The site on this target, a MarR family transcriptional regulator from bacteria, poses an awkward chemical problem. Greasy leucines lie along helices that also carry lysines, arginines and many glutamates, so a binder has to bury apolar surface while answering charges of both signs. Everything reported here, structures and outcomes alike, is a computed prediction; nobody has measured a change in binding.

Target sequence: MEIDKVSLLILSILQESNATRPGTGMTLREIANEVNLSADRTYALITVSRKVWAMRDMGYVTSKLKTNKADMFYISAKGKEIREVLLSEE

Starting antibody Fv, heavy chain (HC) then light chain (LC): VH: EVQLVQSGAEVKKPGASVKVSCKASGYGSDGGQISWVRQAPGQRLEWMGYIAKLYGWKKYNEKFTGRVTITRDTSASTAYMELSSLRSEDTAVYYCARYTARIIGGRRIATDYWGQGTLVTVSS VL: DIQMTQSPSSLSASVGDRVTITCRASQDIDNYLNWYQQKPGKAPKLLLYYADSLQSGVPSRFSGSGSGTDYTLTISSLQPEDFATYFCQQRDNTPYTFGGGTKVEIK

Numbering runs sequentially along each chain, not by an antibody scheme. In the starting model, CDR-H2 covers the target's Lys5, Leu8 and Leu9 with HC Tyr55 and HC Trp57. CDR-H3 lies along Glu81, Glu84 and Glu90, and the light chain reaches Gln15, Glu16, Asn18 and Lys80. This is the first baseline.

The way I see it, HC A101G is a loss for binding, and the predicted loss is large. In the baseline, HC Ala101 sits in CDR-H3, where its small side chain rests against target Glu84 and its backbone hydrogen-bonds to Ser88. With glycine, the model offers no dependable placement, so no new contacts can be read. Glycine removes the methyl group and makes the loop more flexible, which may be enough to unsettle this spot. Alanine stays.

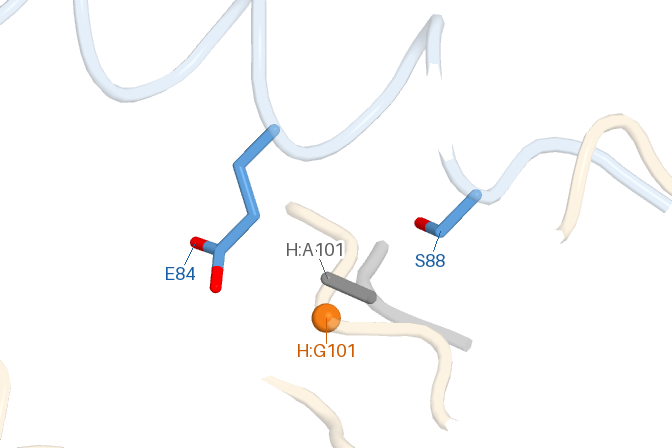
HC A101G laid onto the earlier design's pose, with the old side chain in gray, the new residue in orange and target residues Glu84 and Ser88 in blue. Only one of the repeated predictions is pictured each time, with dashes for its possible hydrogen bonds; the text counts only contacts that most of the models share.

It is through HC Y55G that the binder is modified next, and its predicted affinity for the target falls steeply. HC Tyr55, in CDR-H2, lies over target Lys5 and Leu8 and hydrogen-bonds to the backbone of Lys5. Glycine has no side chain to do either job, and the model no longer settles on a trustworthy arrangement. The likely cost is the whole aromatic contact, so the baseline keeps its tyrosine.

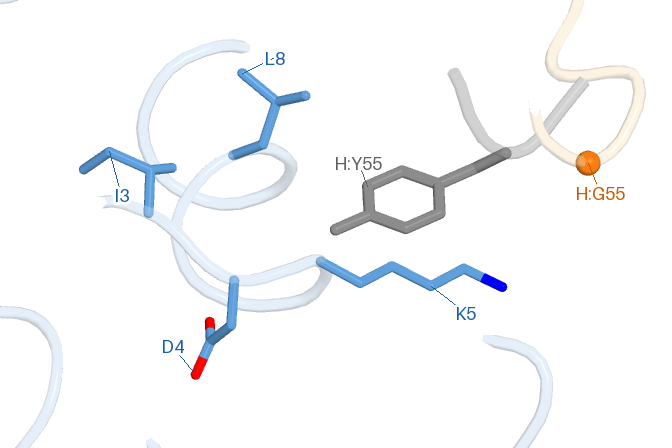
HC Y55G laid onto the earlier design's pose, near target residues Ile3, Asp4, Lys5 and Leu8.

Next to the baseline, the LC Q27L variant is predicted to bind the target far worse. LC Gln27, in CDR-L1, makes one listed contact, a hydrogen bond to target Asn18. Leucine is similar in size but cannot hydrogen-bond through its side chain, so a polar partner probably goes unanswered. The leucine model gives no reliable interface to inspect, and glutamine is retained.

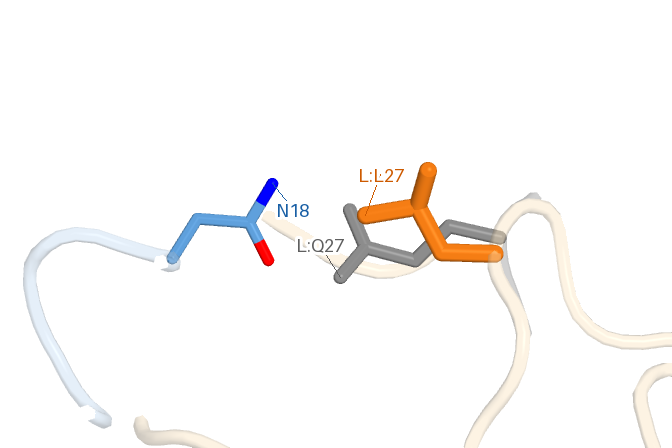
LC Q27L in close-up, with target residue Asn18.

Under HC W57F, interaction with the target is predicted to be strongly favoured. HC Trp57 packs on target Lys5, Leu8 and Leu9 from CDR-H2; Phe57 keeps all three and adds Leu87. Nearby, HC Tyr55 now hydrogen-bonds to the backbone of Ile3 instead of Lys5, while HC Lys59 loses its salt bridge with Glu16. A smaller aromatic ring may simply fit this leucine-rich patch better. Phe57 enters the baseline.

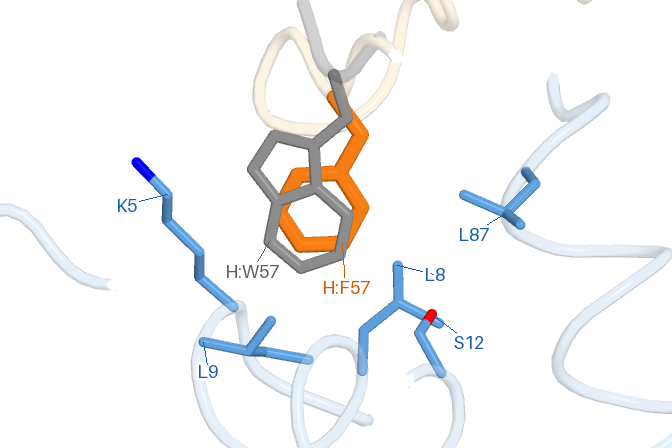
HC W57F in close-up, with target residues Lys5, Leu8, Leu9, Ser12 and Leu87.

The way I see it, the triple mutation HC G31Y/G32R/Y55K is a loss for binding, again a large one by prediction. In CDR-H1, HC Gly31 only grazes target Glu89 and Glu90, while HC Gly32 pairs backbone to backbone with Glu89. HC Tyr55 packs on Asp4, Lys5 and Leu8. The new side chains have no readable pose. Lysine at 55 would bring positive charge towards target Lys5, a plausible problem, but the three mutations cannot be separated. None is adopted.

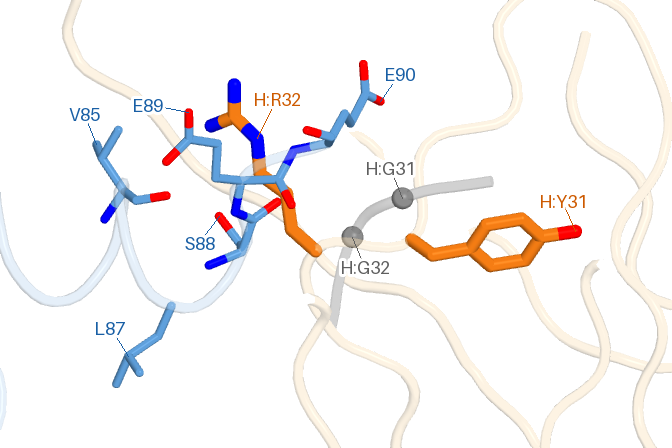
HC G31Y and G32R laid onto the earlier design's pose, near target residues Val85, Leu87, Ser88, Glu89 and Glu90.

It is through HC Y50R/I103V and LC D30S that the binder is modified here, and its predicted affinity falls heavily. HC Tyr50 has only slight contact with target Arg83 and Leu87, HC Ile103 packs on Glu81 and Val85, and LC Asp30 forms a salt bridge with Lys80. Serine cannot carry that charge, and arginine at 50 would face another arginine. Either could contribute, but the model yields no clear interface and the design does not isolate a cause. The baseline is unchanged.

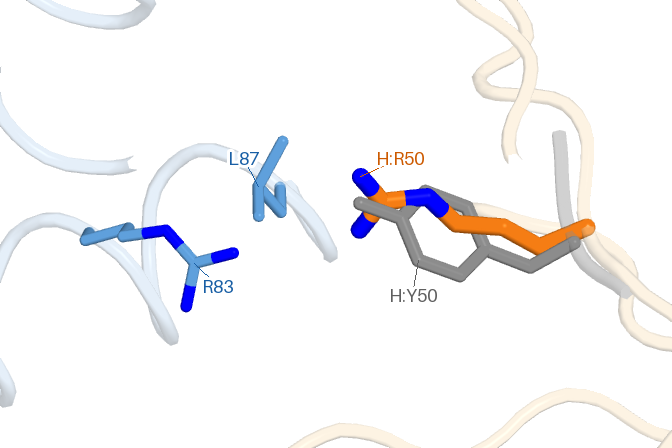
HC Y50R laid onto the earlier design's pose, near target residues Arg83 and Leu87.

Next to the baseline, the HC Y55F variant is predicted to bind the target worse, a plain loss rather than a collapse. Phe55 still packs, now on target Lys5, Val6, Leu9 and Ala39, but the hydrogen bond to the backbone of Ile3 is gone. The whole pose shifts: HC Leu54 gains Lys5, Leu8 and Leu9, while HC Gly32, Gln33 and Ala52 lose contacts. The missing hydroxyl is a reasonable suspect, since the ring itself remains. Tyr55 holds its place.

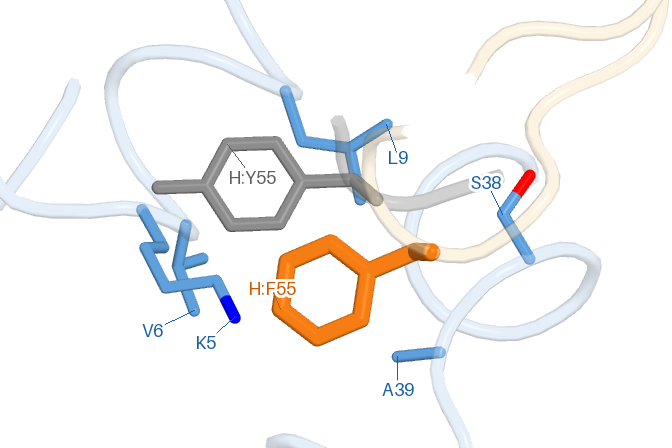
HC Y55F in its new pose, with the old binder laid onto it and target residues Lys5, Val6, Leu9, Ser38 and Ala39.

Under HC G28H/G32H/Q33L, interaction with the target is predicted to be strongly disfavoured. All three positions are in CDR-H1. HC Gly28 lies at the margin near target Glu90, HC Gly32 shares a backbone hydrogen bond with Glu89, and HC Gln33 packs on Ser88 while hydrogen-bonding to the backbone of Leu87. Leucine at 33 cannot keep that last bond, which may hurt, though two added histidines cloud the picture. No convincing pose emerges, and all three mutations are dropped.

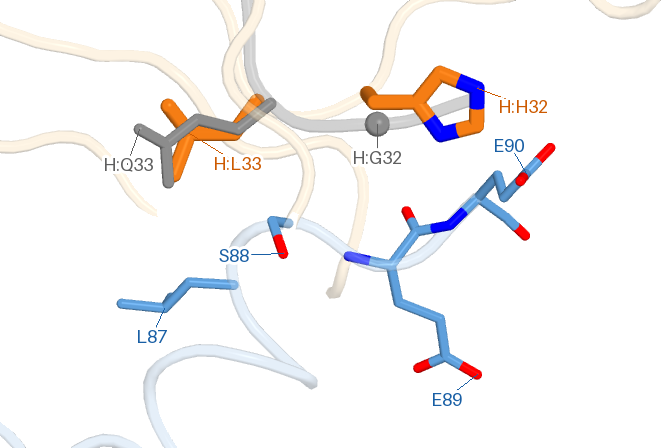
HC G32H and Q33L in close-up, with target residues Leu87, Ser88, Glu89 and Glu90.

The way I see it, HC K53L/L54G/R102M is a loss for binding, with a large predicted drop. HC Lys53 packs on target Glu90, HC Leu54 on Leu86, and HC Arg102, in CDR-H3, forms a salt bridge with Glu90. The set removes two positive charges near an acidic residue and one apolar side chain, a likely but unresolved mix of causes. With no usable model of the new contacts, the baseline stands.

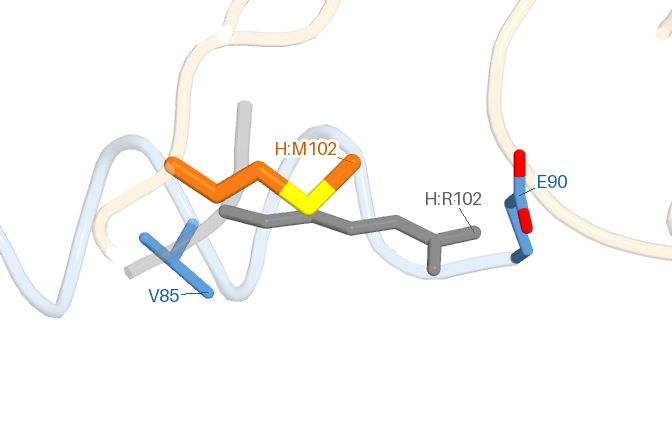
HC R102M laid onto the earlier design's pose, near target residues Val85 and Glu90.

It is through LC T94H that the binder is modified, and its predicted affinity for the target falls sharply. LC Thr94, in CDR-L3, packs on target Glu16 and hydrogen-bonds to it through both backbone and side chain. His94 keeps only the packing. New salt bridges from LC Arg91 to Glu84 and LC Asp92 to Arg21 do not compensate, and HC Tyr55 loses its bond to Ile3. The bulkier histidine probably disturbs a close fit. Threonine remains.

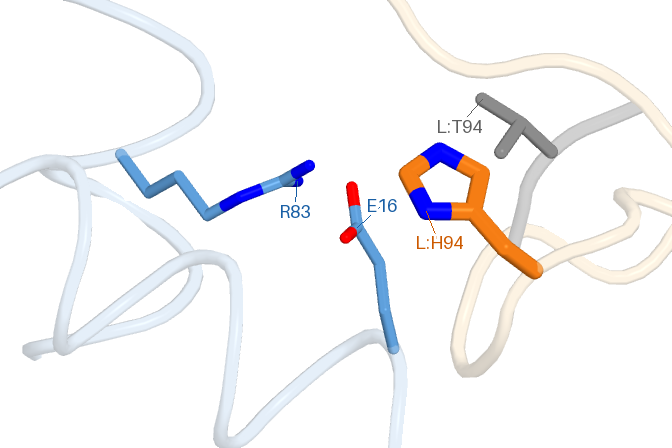
LC T94H in close-up, with target residues Glu16 and Arg83.

Next to the baseline, the HC R98A variant is predicted to bind the target better, by a clear but not dramatic margin. HC Arg98, in CDR-H3, packs on target Glu90 and forms a salt bridge with it; Ala98 makes no lasting contact. HC Arg102 loses its own bridge to Glu90 as well. In return, HC Tyr99 packs on Ser88 and LC Tyr50 packs on and hydrogen-bonds to Glu84. The contacts alone do not explain why this exchange pays. Ala98 joins Phe57 in the baseline.

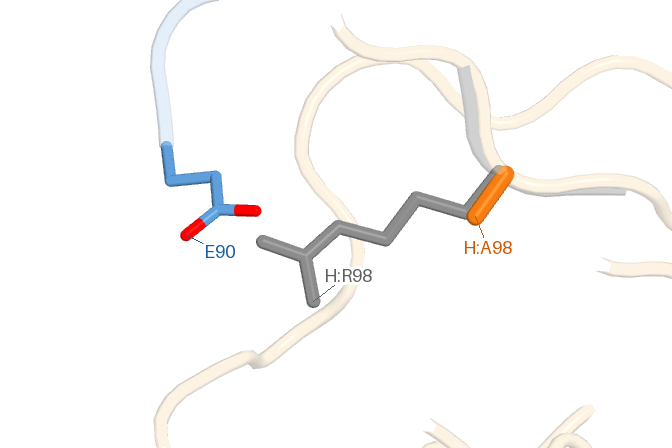
HC R98A in close-up, with target residue Glu90.

Under HC D30T/I104D and LC T94S, interaction with the target is predicted to be favoured, again plainly. HC Asp30 merely brushes target Glu90 and HC Ile104 touches nothing steadily; their replacements make no steady contact either. LC Ser94 keeps side-chain bonding to Glu16 and adds a backbone hydrogen bond to Asn18. The pose shifts, and HC Tyr50 now packs on Glu16 and hydrogen-bonds to Glu16 and Arg83. Serine's small hydroxyl side chain suits the spot, but the gain belongs to the set. All three mutations are carried forward.

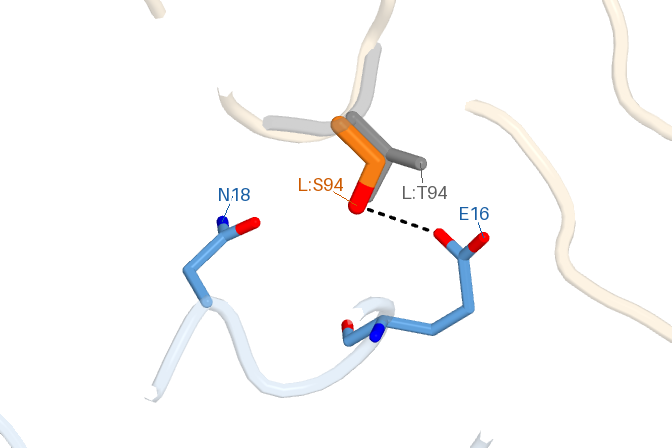
LC T94S in its new pose, with the old binder laid onto it and target residues Glu16 and Asn18.

The way I see it, HC F57W with LC R91D/S94H is a loss for binding, and a large one in the prediction. In the shifted baseline, HC Phe57 packs on target Leu9, Ser12, Ile13 and Glu16. LC Arg91 barely reaches Gln15, while LC Ser94 bonds to Glu16 and Asn18. Two bulkier side chains and a reversed charge arrive together, so crowding is possible but unproven. The model finds no firm pose, and the baseline is kept.

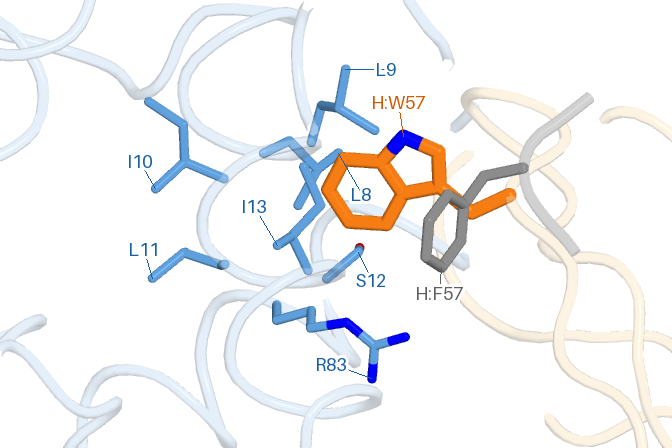
HC F57W laid onto the earlier design's pose, near target residues Leu8, Leu9, Ile10, Leu11, Ser12, Ile13 and Arg83.

It is through HC T100S/D104I and LC D92Y that the binder is modified, and its predicted affinity drops a long way. HC Thr100 has a marginal contact with target Ser88, and HC Asp104 has no steady one. LC Asp92 does more: salt bridges with Arg21 and Lys80, plus a backbone hydrogen bond to Gln15. Tyrosine cannot supply the negative charge, a likely contributor, though the other mutations are not excluded. No sound interface is predicted, and Asp92 stays.

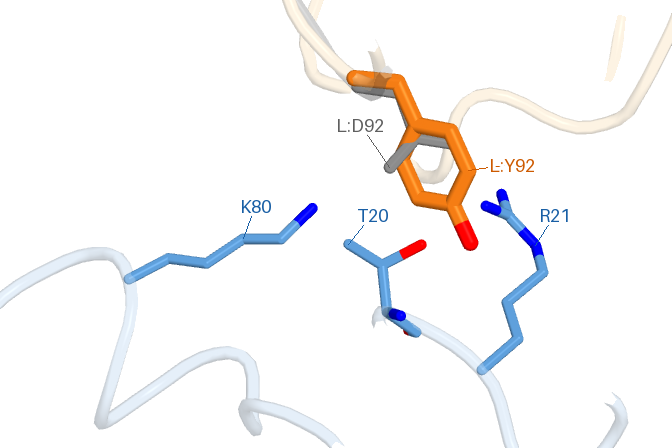
LC D92Y laid onto the earlier design's pose, near target residues Thr20, Arg21 and Lys80.

Next to the baseline, the HC F57M with LC S94T/Y96W variant is predicted to bind the target about equally well. HC Met57 moves to target Leu8, Leu9 and Leu87, and LC Thr94 still bonds to Glu16. LC Trp96 loses the contacts that Tyr96 makes with Gln15 and Glu16. The pose shifts: HC Gln33 and Ala52 regain packing, while HC Tyr50 gives up its bonds. Gains and losses may offset each other. With no improvement, the baseline is retained.

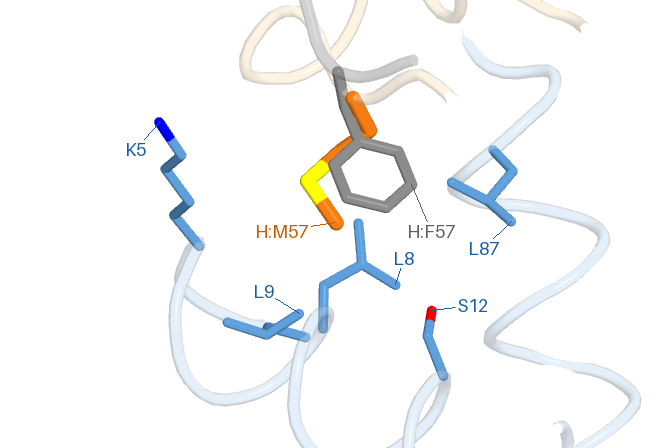
HC F57M in its new pose, with the old binder laid onto it and target residues Lys5, Leu8, Leu9, Ser12 and Leu87.

Under HC L54Y/R102T and LC Y32I, interaction with the target is predicted to be strongly disfavoured. HC Leu54 packs on target Lys5, Leu8, Leu9 and Leu87; Tyr54 keeps only Leu8. HC Thr102 grazes Val85 just as Arg102 does, and LC Ile32 still packs on Lys80. The shrunken apolar contact at 54 is the most visible loss, though not an isolated one. Leu54 is kept, with the rest of the baseline.

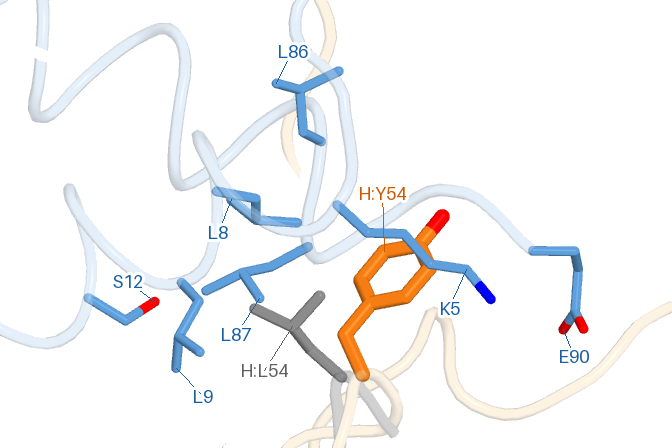
HC L54Y in close-up, with target residues Lys5, Leu8, Leu9, Ser12, Leu86, Leu87 and Glu90.

The way I see it, HC F57Y is a non-event for binding, as far as the prediction can tell. Tyr57 packs on the same target residues as Phe57: Leu9, Ser12, Ile13 and Glu16. LC Asp28 gains a salt bridge with Arg21, without visible benefit overall. The added hydroxyl finds no listed partner, which fits the flat outcome. Phe57 remains.

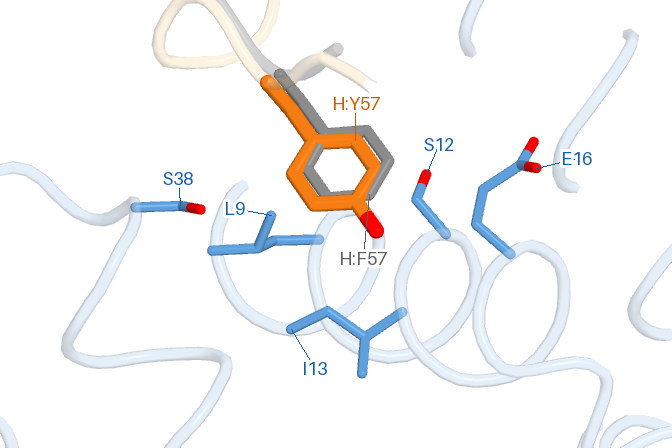
HC F57Y in close-up, with target residues Leu9, Ser12, Ile13, Glu16 and Ser38.

The best design is therefore the baseline carrying HC D30T/W57F/R98A/I104D and LC T94S, predicted to bind far better than the starting antibody.

Best design, HC then LC: VH: EVQLVQSGAEVKKPGASVKVSCKASGYGSTGGQISWVRQAPGQRLEWMGYIAKLYGFKKYNEKFTGRVTITRDTSASTAYMELSSLRSEDTAVYYCAAYTARIDGGRRIATDYWGQGTLVTVSS VL: DIQMTQSPSSLSASVGDRVTITCRASQDIDNYLNWYQQKPGKAPKLLLYYADSLQSGVPSRFSGSGSGTDYTLTISSLQPEDFATYFCQQRDNSPYTFGGGTKVEIK

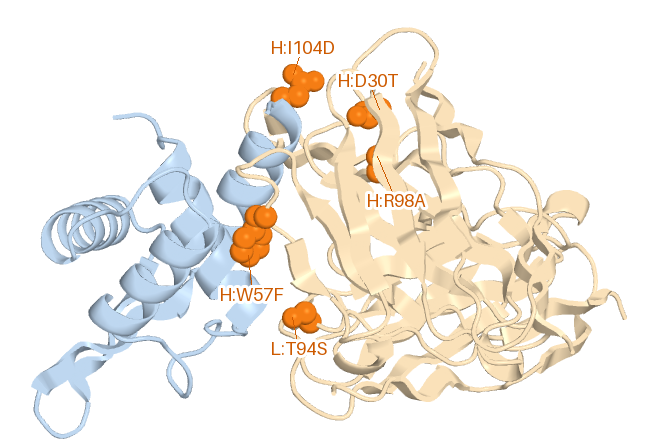
The whole final complex, with the target in pale blue, the binder in pale orange and the side chains that differ from the start as orange spheres.

For this target, the predictions favor a CDR-H2 that covers the leucine patch without crowding it. HC 57 wants a mid-sized apolar or aromatic side chain: phenylalanine beats tryptophan, tyrosine matches it, and methionine holds level in a combined design. HC 55 wants tyrosine, since glycine fails badly and even phenylalanine loses ground. HC 54 probably wants leucine, though both replacements there come in company. In CDR-H3, alanine at HC 101 is worth protecting, while arginine at HC 98 is better given up: a salt bridge on the model is no guarantee of value.

The light chain calls for polar precision. Glutamine at LC 27 suits Asn18, and a small hydroxyl side chain at LC 94, serine or threonine, suits Glu16; histidine there is best avoided. Aspartate at LC 92 matches Arg21 and Lys80, and aspartate at LC 30 may also help with Lys80, but the evidence for both comes from grouped mutations. The same caution covers CDR-H1, where every design that replaces HC Gly32 does poorly alongside other changes. The sensible course is to keep these positions and test them one at a time.